The binder, an antibody Fv, covers a patch of helices, strands and a short loop on a virion structural protein from unclassified Caudoviricetes, a group of tailed phages.

Target sequence: MFASIKEWFRNHVRTIRIAKLEEKHRKDVKAFLDKIDKWGLTVRKGRVVGNAKDISISNDARVELEVEYKTIVWEHQQALKAL

Starting heavy and light chains: VH: QVQLQQSGTELKKPGASVKISCKATGYYFEDYAMEWIKQRPGHGLEWIGEIRPYNGDTNYNENFKGKATFTANTSSNTVYMQLSSLTSEDSAVYYCARDDGLGTLAYWGQGTLVTVSA VL: DIVMTQSQKFMSTSVGDRVSVTCKASQNIDDDLAWYQEKPGQSPKTLIYSATIRNSGVPDRFTGSASGTDFTLTITNVQSEDLAEYFCQQYYSDPDTFGGGTKLEIK

Predicted complex (target, then binder):
């Protein structure tokens, strides 16, 4: 346990920045899930699937939504990495 | 930092049940699915299923339906797995692991050994 | 269920060498494959996800690659701390399935 006072402050600032990134990520994911919920869709493991049986979506539209979701996740991971 | 702390070793008799806990710290608990993995010598790793603490949604491997039940307590940032009607086949190490949103198991608990013997 | 096959159960290598751990999927899984490292007495740790992307903090001597349903984890300049069991996981479809693991020994 040899952390300096300067290291303690640096870790505190980093913690605040992480919390802000997590809050942004939460909002981005929620906005996306709310958007597709209106169409009866949700995400499981990066794949866009129906909430209930008999939901139909074109393959092109599904792939586009999946790319959008994966981009949200990827950008969050990159932002955390850059801290 | 993300940490997953599991409950301790369990010794049980056949026919009993067990409830394993996994306490999460270092992230917003409701934002990520928690997955459960069984590790048994000679049988490798098996995915048991997942729970989303946000709304309590569960998704089980068909092989574990009726065996495993997941719950979450968002007040304590803890997920639970109950295994029912224990047999010797349930003797294993059980891991909780946090999903990264895409299905990759980014952070793992330390494991909980369950031993079932007469 | 998708079967993930790691045909080499044990491998032995030396510090500084190059070693490749292989994993074959029984069907197309796109790039939805992860590699994990389990060191003795420790929990598994994610090395690679999306078949080729290194997790944060993973040295660049660990590389993932794919050709069709054949996936490879390559370790260059092997270090003594790489003594571990390595296993793959597909997360393309439920249920997730894992390879049987490859134990890497450093001689």
């Amino acid at each position: 346990m040899f952390a300096s006072i300067k290291e303690w402050f640096r870790n505190h600032v980093r913690t605040i920045r992480i919390a802000k990134l997590e809050e942004k990520h939460r909002k981005d994911v929620k906005a996306f899930l709310d958007k597709i919920d209106k169409w009866g869709l949700t995400v499981r493991k990066g794949r866009v699937v129906g909430n209930a049986k008999d939901i139909s979506i074109s393959n092109d539209a599904r792939v586009e939504l999946e790319v959008e979701y994966k981009t949200i996740v990827w950008e969050h991971q990159q932002a955390l990495k850059a801290l | 930092q993300v940490q997953l702390q599991q409950s301790g070793t369990e010794l049980k008799k056949p026919g009993a049940s067990v409830k394993i806990s996994c306490k999460a710290t270092g992230y917003y608990f409701e934002d990520y699915a928690m997955e459960w993995i069984k590790q048994r010598p000679g049988h490798g790793l098996e995915w048991i299923g997942e729970i989303r603490p946000y709304n309590g949604d569960t998704n089980y491997n068909e092989n574990f339906k009726g065996k495993a039940t997941f719950t979450a307590n968002t007040s304590s940032n803890t997920v639970y797995m109950q295994l029912s009607s224990l047999t010797s086949e349930d003797s294993a190490v059980y891991y909780c692991a946090r999903d990264d949103g895409l299905g990759t198991l980014a952070y793992w608990g330390q494991g909980t050994l369950v031993t079932v013997s007469a | 269920d998708i079967v993930m096959t790691q045909s080499q159960k044990f491998m032995s290598t030396s510090v500084g060498d190059r070693v490749s751990v292989t994993c074959k999927a029984s069907q197309n899984i796109d790039d939805d494959l992860a590699w994990y490292q389990e060191k003795p007495g420790q929990s598994p740790k994610t090395l690679i996800y999306s078949a080729t992307i290194r997790n944060s903090g993973v040295p660049d001597r660990f590389t993932g690659s794919a050709s069709g349903t054949d996936f490879t984890l390559t370790i260059t300049n092997v270090q003594s701390e790489d003594l571990a069991e390595y296993f793959c996981q597909q997360y393309y479809s439920d249920p997730d399935t894992f390879g049987g693991g490859t134990k890497l020994e450093i001689k």

Numbering runs sequentially along each chain. Every structure and outcome here is a computed estimate, not a measurement. Each round alters the template, the best design so far, and is judged against it.

What's the binding verdict on heavy R52Q with heavy L102F?

Prediction: Favorable, with stronger binding. In CDR-H2, R52 has no settled partner, while Q52 hydrogen-bonds to target T42 and the backbone of V43. In CDR-H3, F102 keeps leucine's contacts with target K70 and V73 and reaches W74. Heavy Y32 also gains target H25, while light Y92 loses target R47. Either substitution could explain the gain, and both enter the template.

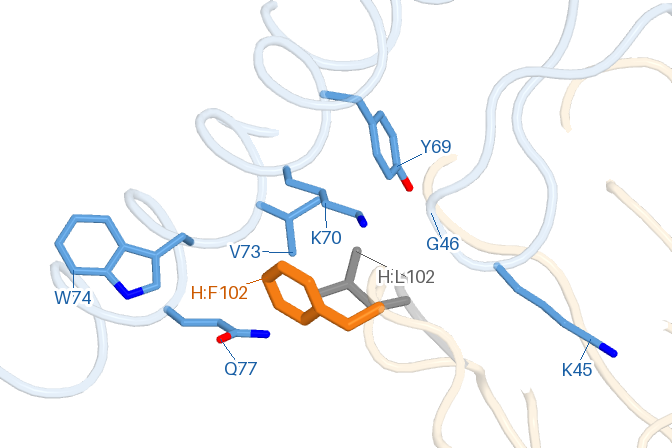
Heavy L102F near target K70, V73 and W74, with the old side chain gray, the new one orange and target residues blue. Each close-up shows one of several predicted models, with close polar atoms joined by dashes; a bond that most other predictions lack is treated as absent in the text.

Is binding better after heavy Y32W with heavy G101L, or not?

Prediction: Not. It's far worse. Y32, in CDR-H1, rests against target H25 and hydrogen-bonds to it, while G101, in CDR-H3, grazes target K45, G46, Y69, K70 and V73. The variant cannot be placed reliably on the target. Both replacements add bulk, so crowding is plausible, but neither can be singled out.

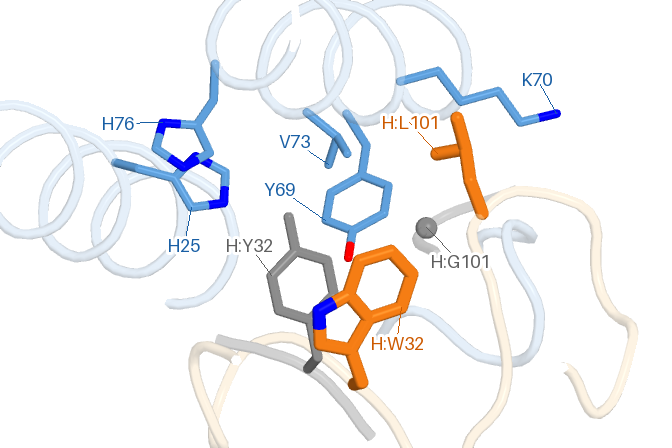
Heavy G101L and Y32W with target H25, Y69, K70 and V73.

Is heavy E30F an upgrade?

Prediction: No, a large downgrade. E30, in CDR-H1, has no consistent target contact in this template, yet phenylalanine leaves the binding position uncertain. The contacts don't explain this, though an acid may suit the nearby target R26 better than an oily ring does.

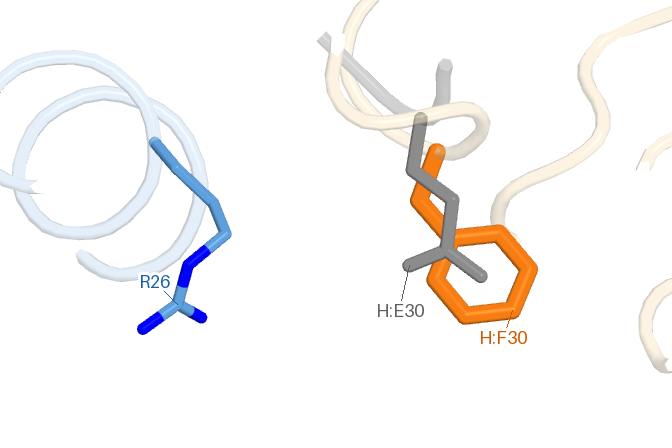
Heavy E30F beside target R26.

Tighter or looser binding after heavy Y54S?

Prediction: Much looser. Y54, in CDR-H2, lies against target L33 and hydrogen-bonds to the side chain and backbone of target D34. With serine, no dependable arrangement emerges. Serine retains a hydroxyl but probably lacks the reach and surface to cover the leucine.

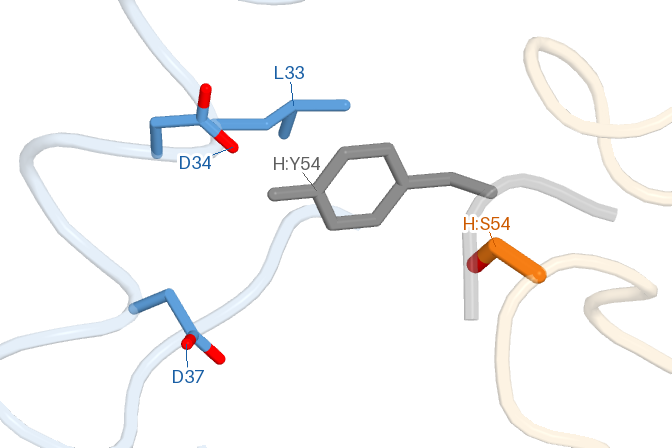
Heavy Y54S with target L33, D34 and D37.

Could you tell me whether heavy F102Y tends to improve or spoil binding?

Prediction: It tends to spoil it badly. F102 nestles against target K70, V73 and W74, whereas the tyrosine variant has no convincing fit. The only addition is a hydroxyl, which may be cramped or lack a hydrogen-bond partner in this largely nonpolar spot.

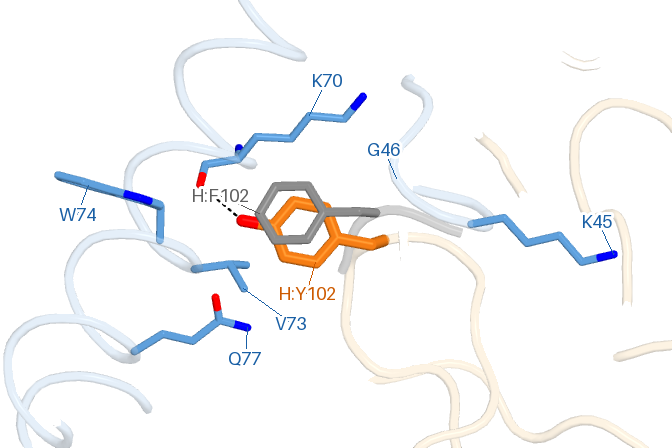
Heavy F102Y among target K70, V73, W74 and Q77.

What's the binding verdict on heavy Y27L?

Prediction: Unfavorable, with weaker binding. Either residue at this CDR-H1 position only brushes target E22. A close approach between the like charges of heavy D31 and target E22 disappears, which ought to help, so the contacts don't account for the loss. Tyrosine may support the loop's shape.

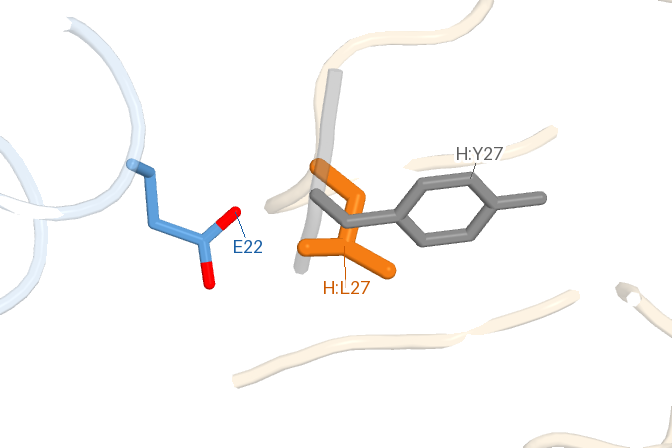
Heavy Y27L near target E22.

Is binding better after heavy D31V, or not?

Prediction: Better, yes. D31, in CDR-H1, touches target R26 and V29 but brings its negative charge near target E22. Valine keeps those contacts without the repulsion, and its nonpolar side chain probably suits V29 and the hydrocarbon stem of R26. V31 joins the template.

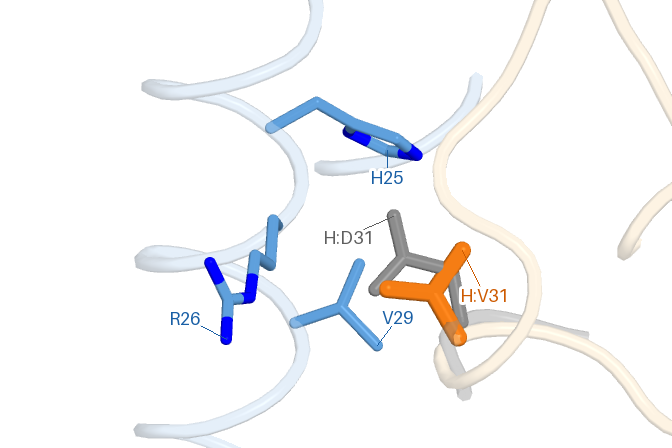
Heavy D31V with target H25, R26 and V29.

Is heavy D57K with heavy N59S an upgrade?

Prediction: No, a downgrade. In CDR-H2, D57 has no regular partner, while K57 meets target N51. N59 leans on target R44, which the shorter serine hardly reaches. The new contact may not make up for the weakened one, but this round cannot separate the two substitutions.

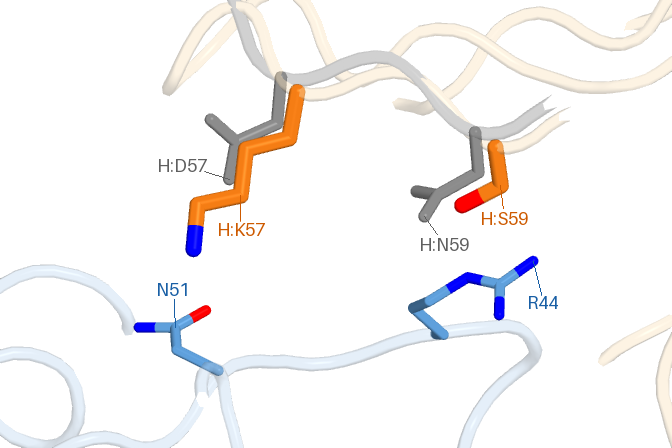
Heavy D57K and N59S with target R44 and N51.

Tighter or looser binding after heavy F29I?

Prediction: Much tighter. Neither phenylalanine nor isoleucine at this CDR-H1 position makes lasting contact with the target, so the contacts offer no explanation. This position usually points into the antibody, and isoleucine may help the loop present its neighbors. I29 is carried into the template.

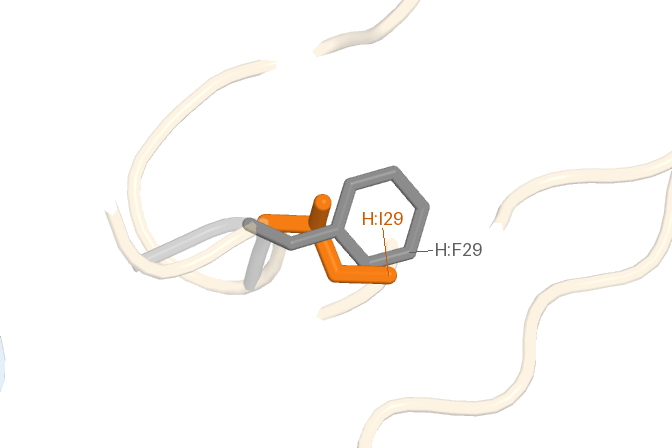
Heavy F29I, with no target residue near enough to draw.

Would you say heavy N59S alone tends to improve or spoil binding?

Prediction: It seems to do neither. Serine again gives up most of asparagine's contact with target R44, while heavy Y54 gains contact with target D34. Close packing at position 59 appears dispensable here. The template keeps N59.

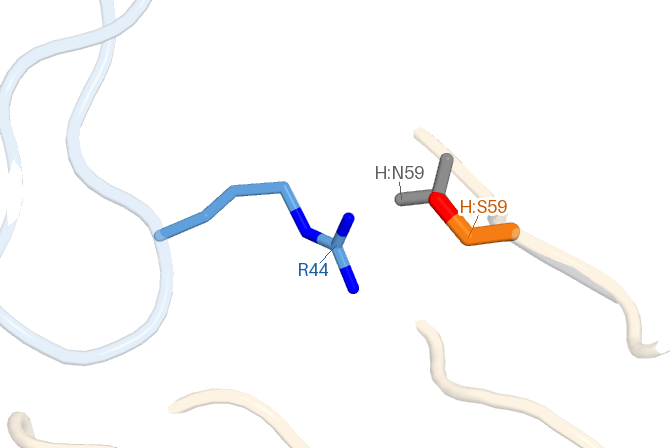
Heavy N59S beside target R44.

What's the binding verdict on heavy D57K alone?

Prediction: Indifferent, with no real change. Lysine skims target N51 and A52, where aspartate has no firm contact. Heavy F102 gains target G46 and Y69, but heavy Q52 loses its hydrogen bond to the target V43 backbone, and light D32 its salt bridge to target R47. These shifts may cancel, and D57 stays. Neither half of the earlier pair hurts alone, although the template has since gained I29.

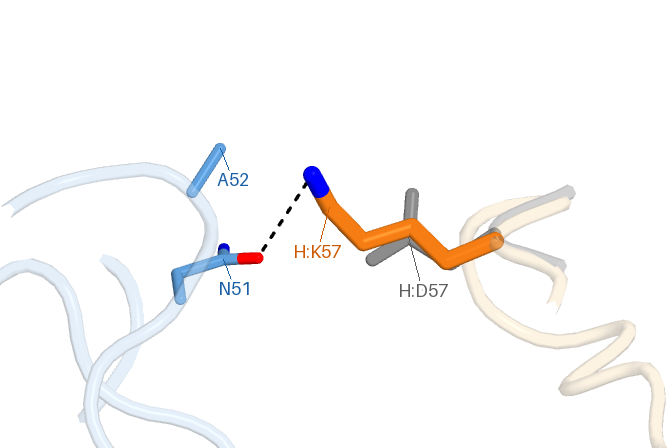
Heavy D57K near target N51 and A52.

Is binding better after heavy Y54H, or not?

Prediction: Not better; about unchanged. Histidine covers target L33 as tyrosine does, though heavy Q52 loses its bond to the target V43 backbone. Taken with the serine result, this suggests that a ring matters more than a hydroxyl. Y54 remains.

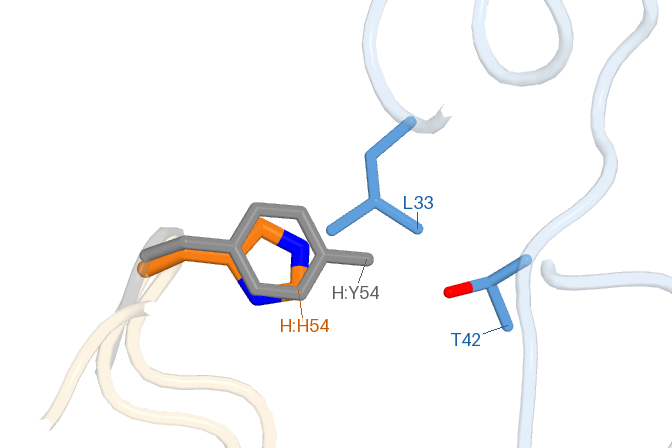
Heavy Y54H with target L33 and T42.

Is heavy E30D with heavy N59S an upgrade?

Prediction: No, more of a sidegrade. In the current template, E30 both lies along target R26 and forms a salt bridge with it. The shorter aspartate keeps the bridge without the packing, and S59 again scarcely meets target R44. Given the phenylalanine result, charge seems to count more than length at position 30. Neither substitution is kept.

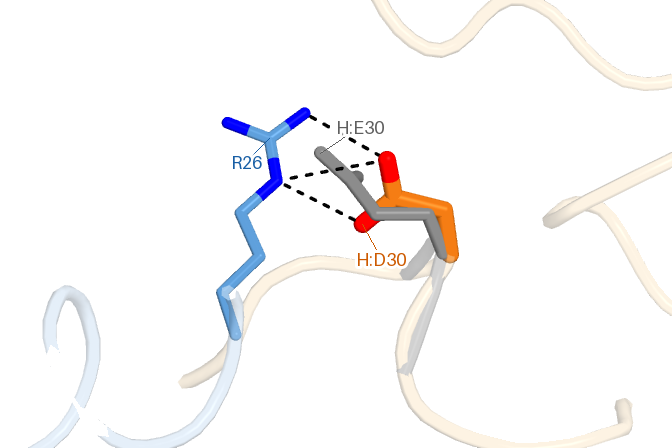
Heavy E30D beside target R26.

Tighter or looser binding after heavy E30D with heavy N55H?

Prediction: Neither, really. D30 gives up glutamate's packing against target R26 but forms salt bridges with both R26 and target K30. In CDR-H2, N55 has no stable partner, while H55 touches target L33 and D37 and hydrogen-bonds to D34. Heavy Y54 gains target K30 and D34, but heavy Q52 loses its bond to the target V43 backbone. The added contacts bring no net advantage, so the template stands.

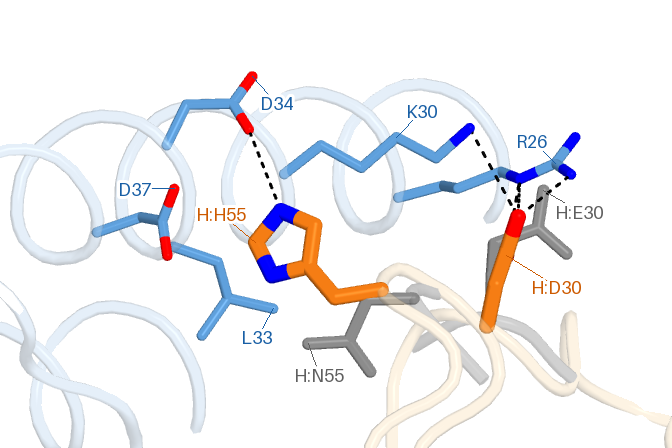
Heavy E30D and N55H with target R26, K30, L33, D34 and D37.

Can you tell me whether heavy F102L tends to improve or spoil binding?

Prediction: It seems to do neither. Phenylalanine here contacts target K70 and V73, while leucine holds only K70, and heavy Y54 gains target D34. Either nonpolar side chain appears adequate. This hints that R52Q contributed most in the first round, though it is never tested alone and the template has changed. F102 stays.

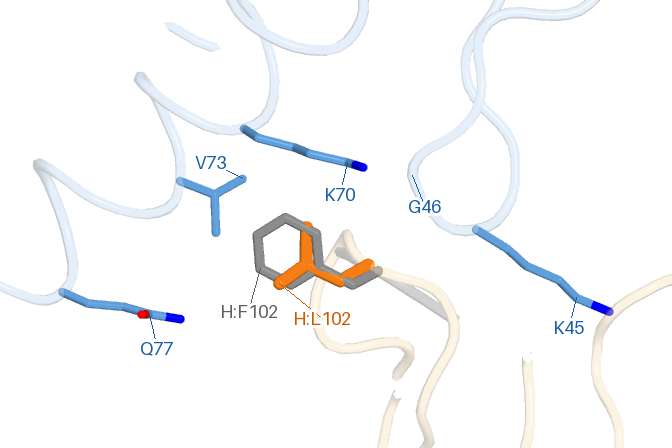
Heavy F102L with target K70, V73 and Q77.

The best design overall carries heavy F29I, D31V, R52Q and L102F. It is predicted to bind far better than the starting design, with moderate confidence in the modelled interface.

Final sequences: VH: QVQLQQSGTELKKPGASVKISCKATGYYIEVYAMEWIKQRPGHGLEWIGEIQPYNGDTNYNENFKGKATFTANTSSNTVYMQLSSLTSEDSAVYYCARDDGFGTLAYWGQGTLVTVSA VL: DIVMTQSQKFMSTSVGDRVSVTCKASQNIDDDLAWYQEKPGQSPKTLIYSATIRNSGVPDRFTGSASGTDFTLTITNVQSEDLAEYFCQQYYSDPDTFGGGTKLEIK

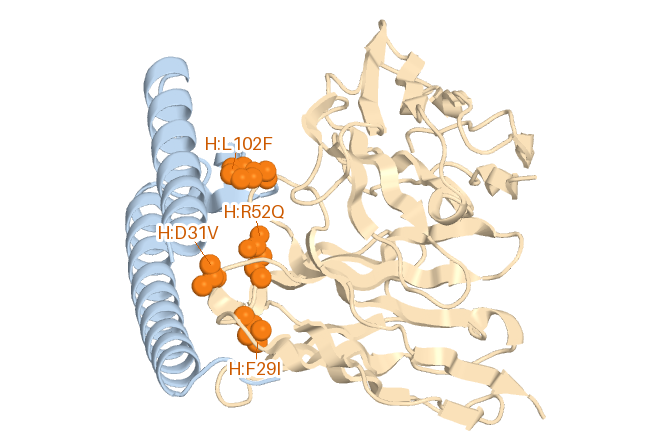
The final complex, with the target pale blue, the binder pale orange and the side chains that differ from the start as orange spheres.

What does this target want from a binder?

Along the helix bearing target R26, the predictions favor an acid at heavy 30, a small nonpolar side chain such as valine at heavy 31, and a ring at heavy 54 over target L33. Heavy Y28 meets target E22, E23 and R26, and heavy Y32 hydrogen-bonds to target H25. Heavy I29 and Y27 are preferred despite little or no direct contact.

Against target K70 and V73, the models favor phenylalanine or leucine at heavy 102, beside heavy G101, which makes a backbone hydrogen bond with target G46. Heavy Q52 bonds to the target V43 backbone, though several variants lose that bond at no net predicted cost. The target's basic stretch is matched by acids, all left unvaried: heavy E50 pairs with R44, light D94 with R44 and K45, light D96 with K45, and light D32 with R47.

On the heavy chain, the predictions argue against phenylalanine at 30, aspartate at 31, serine at 54, tyrosine at 102 and leucine at 27, and against combining W32 with L101 or K57 with S59.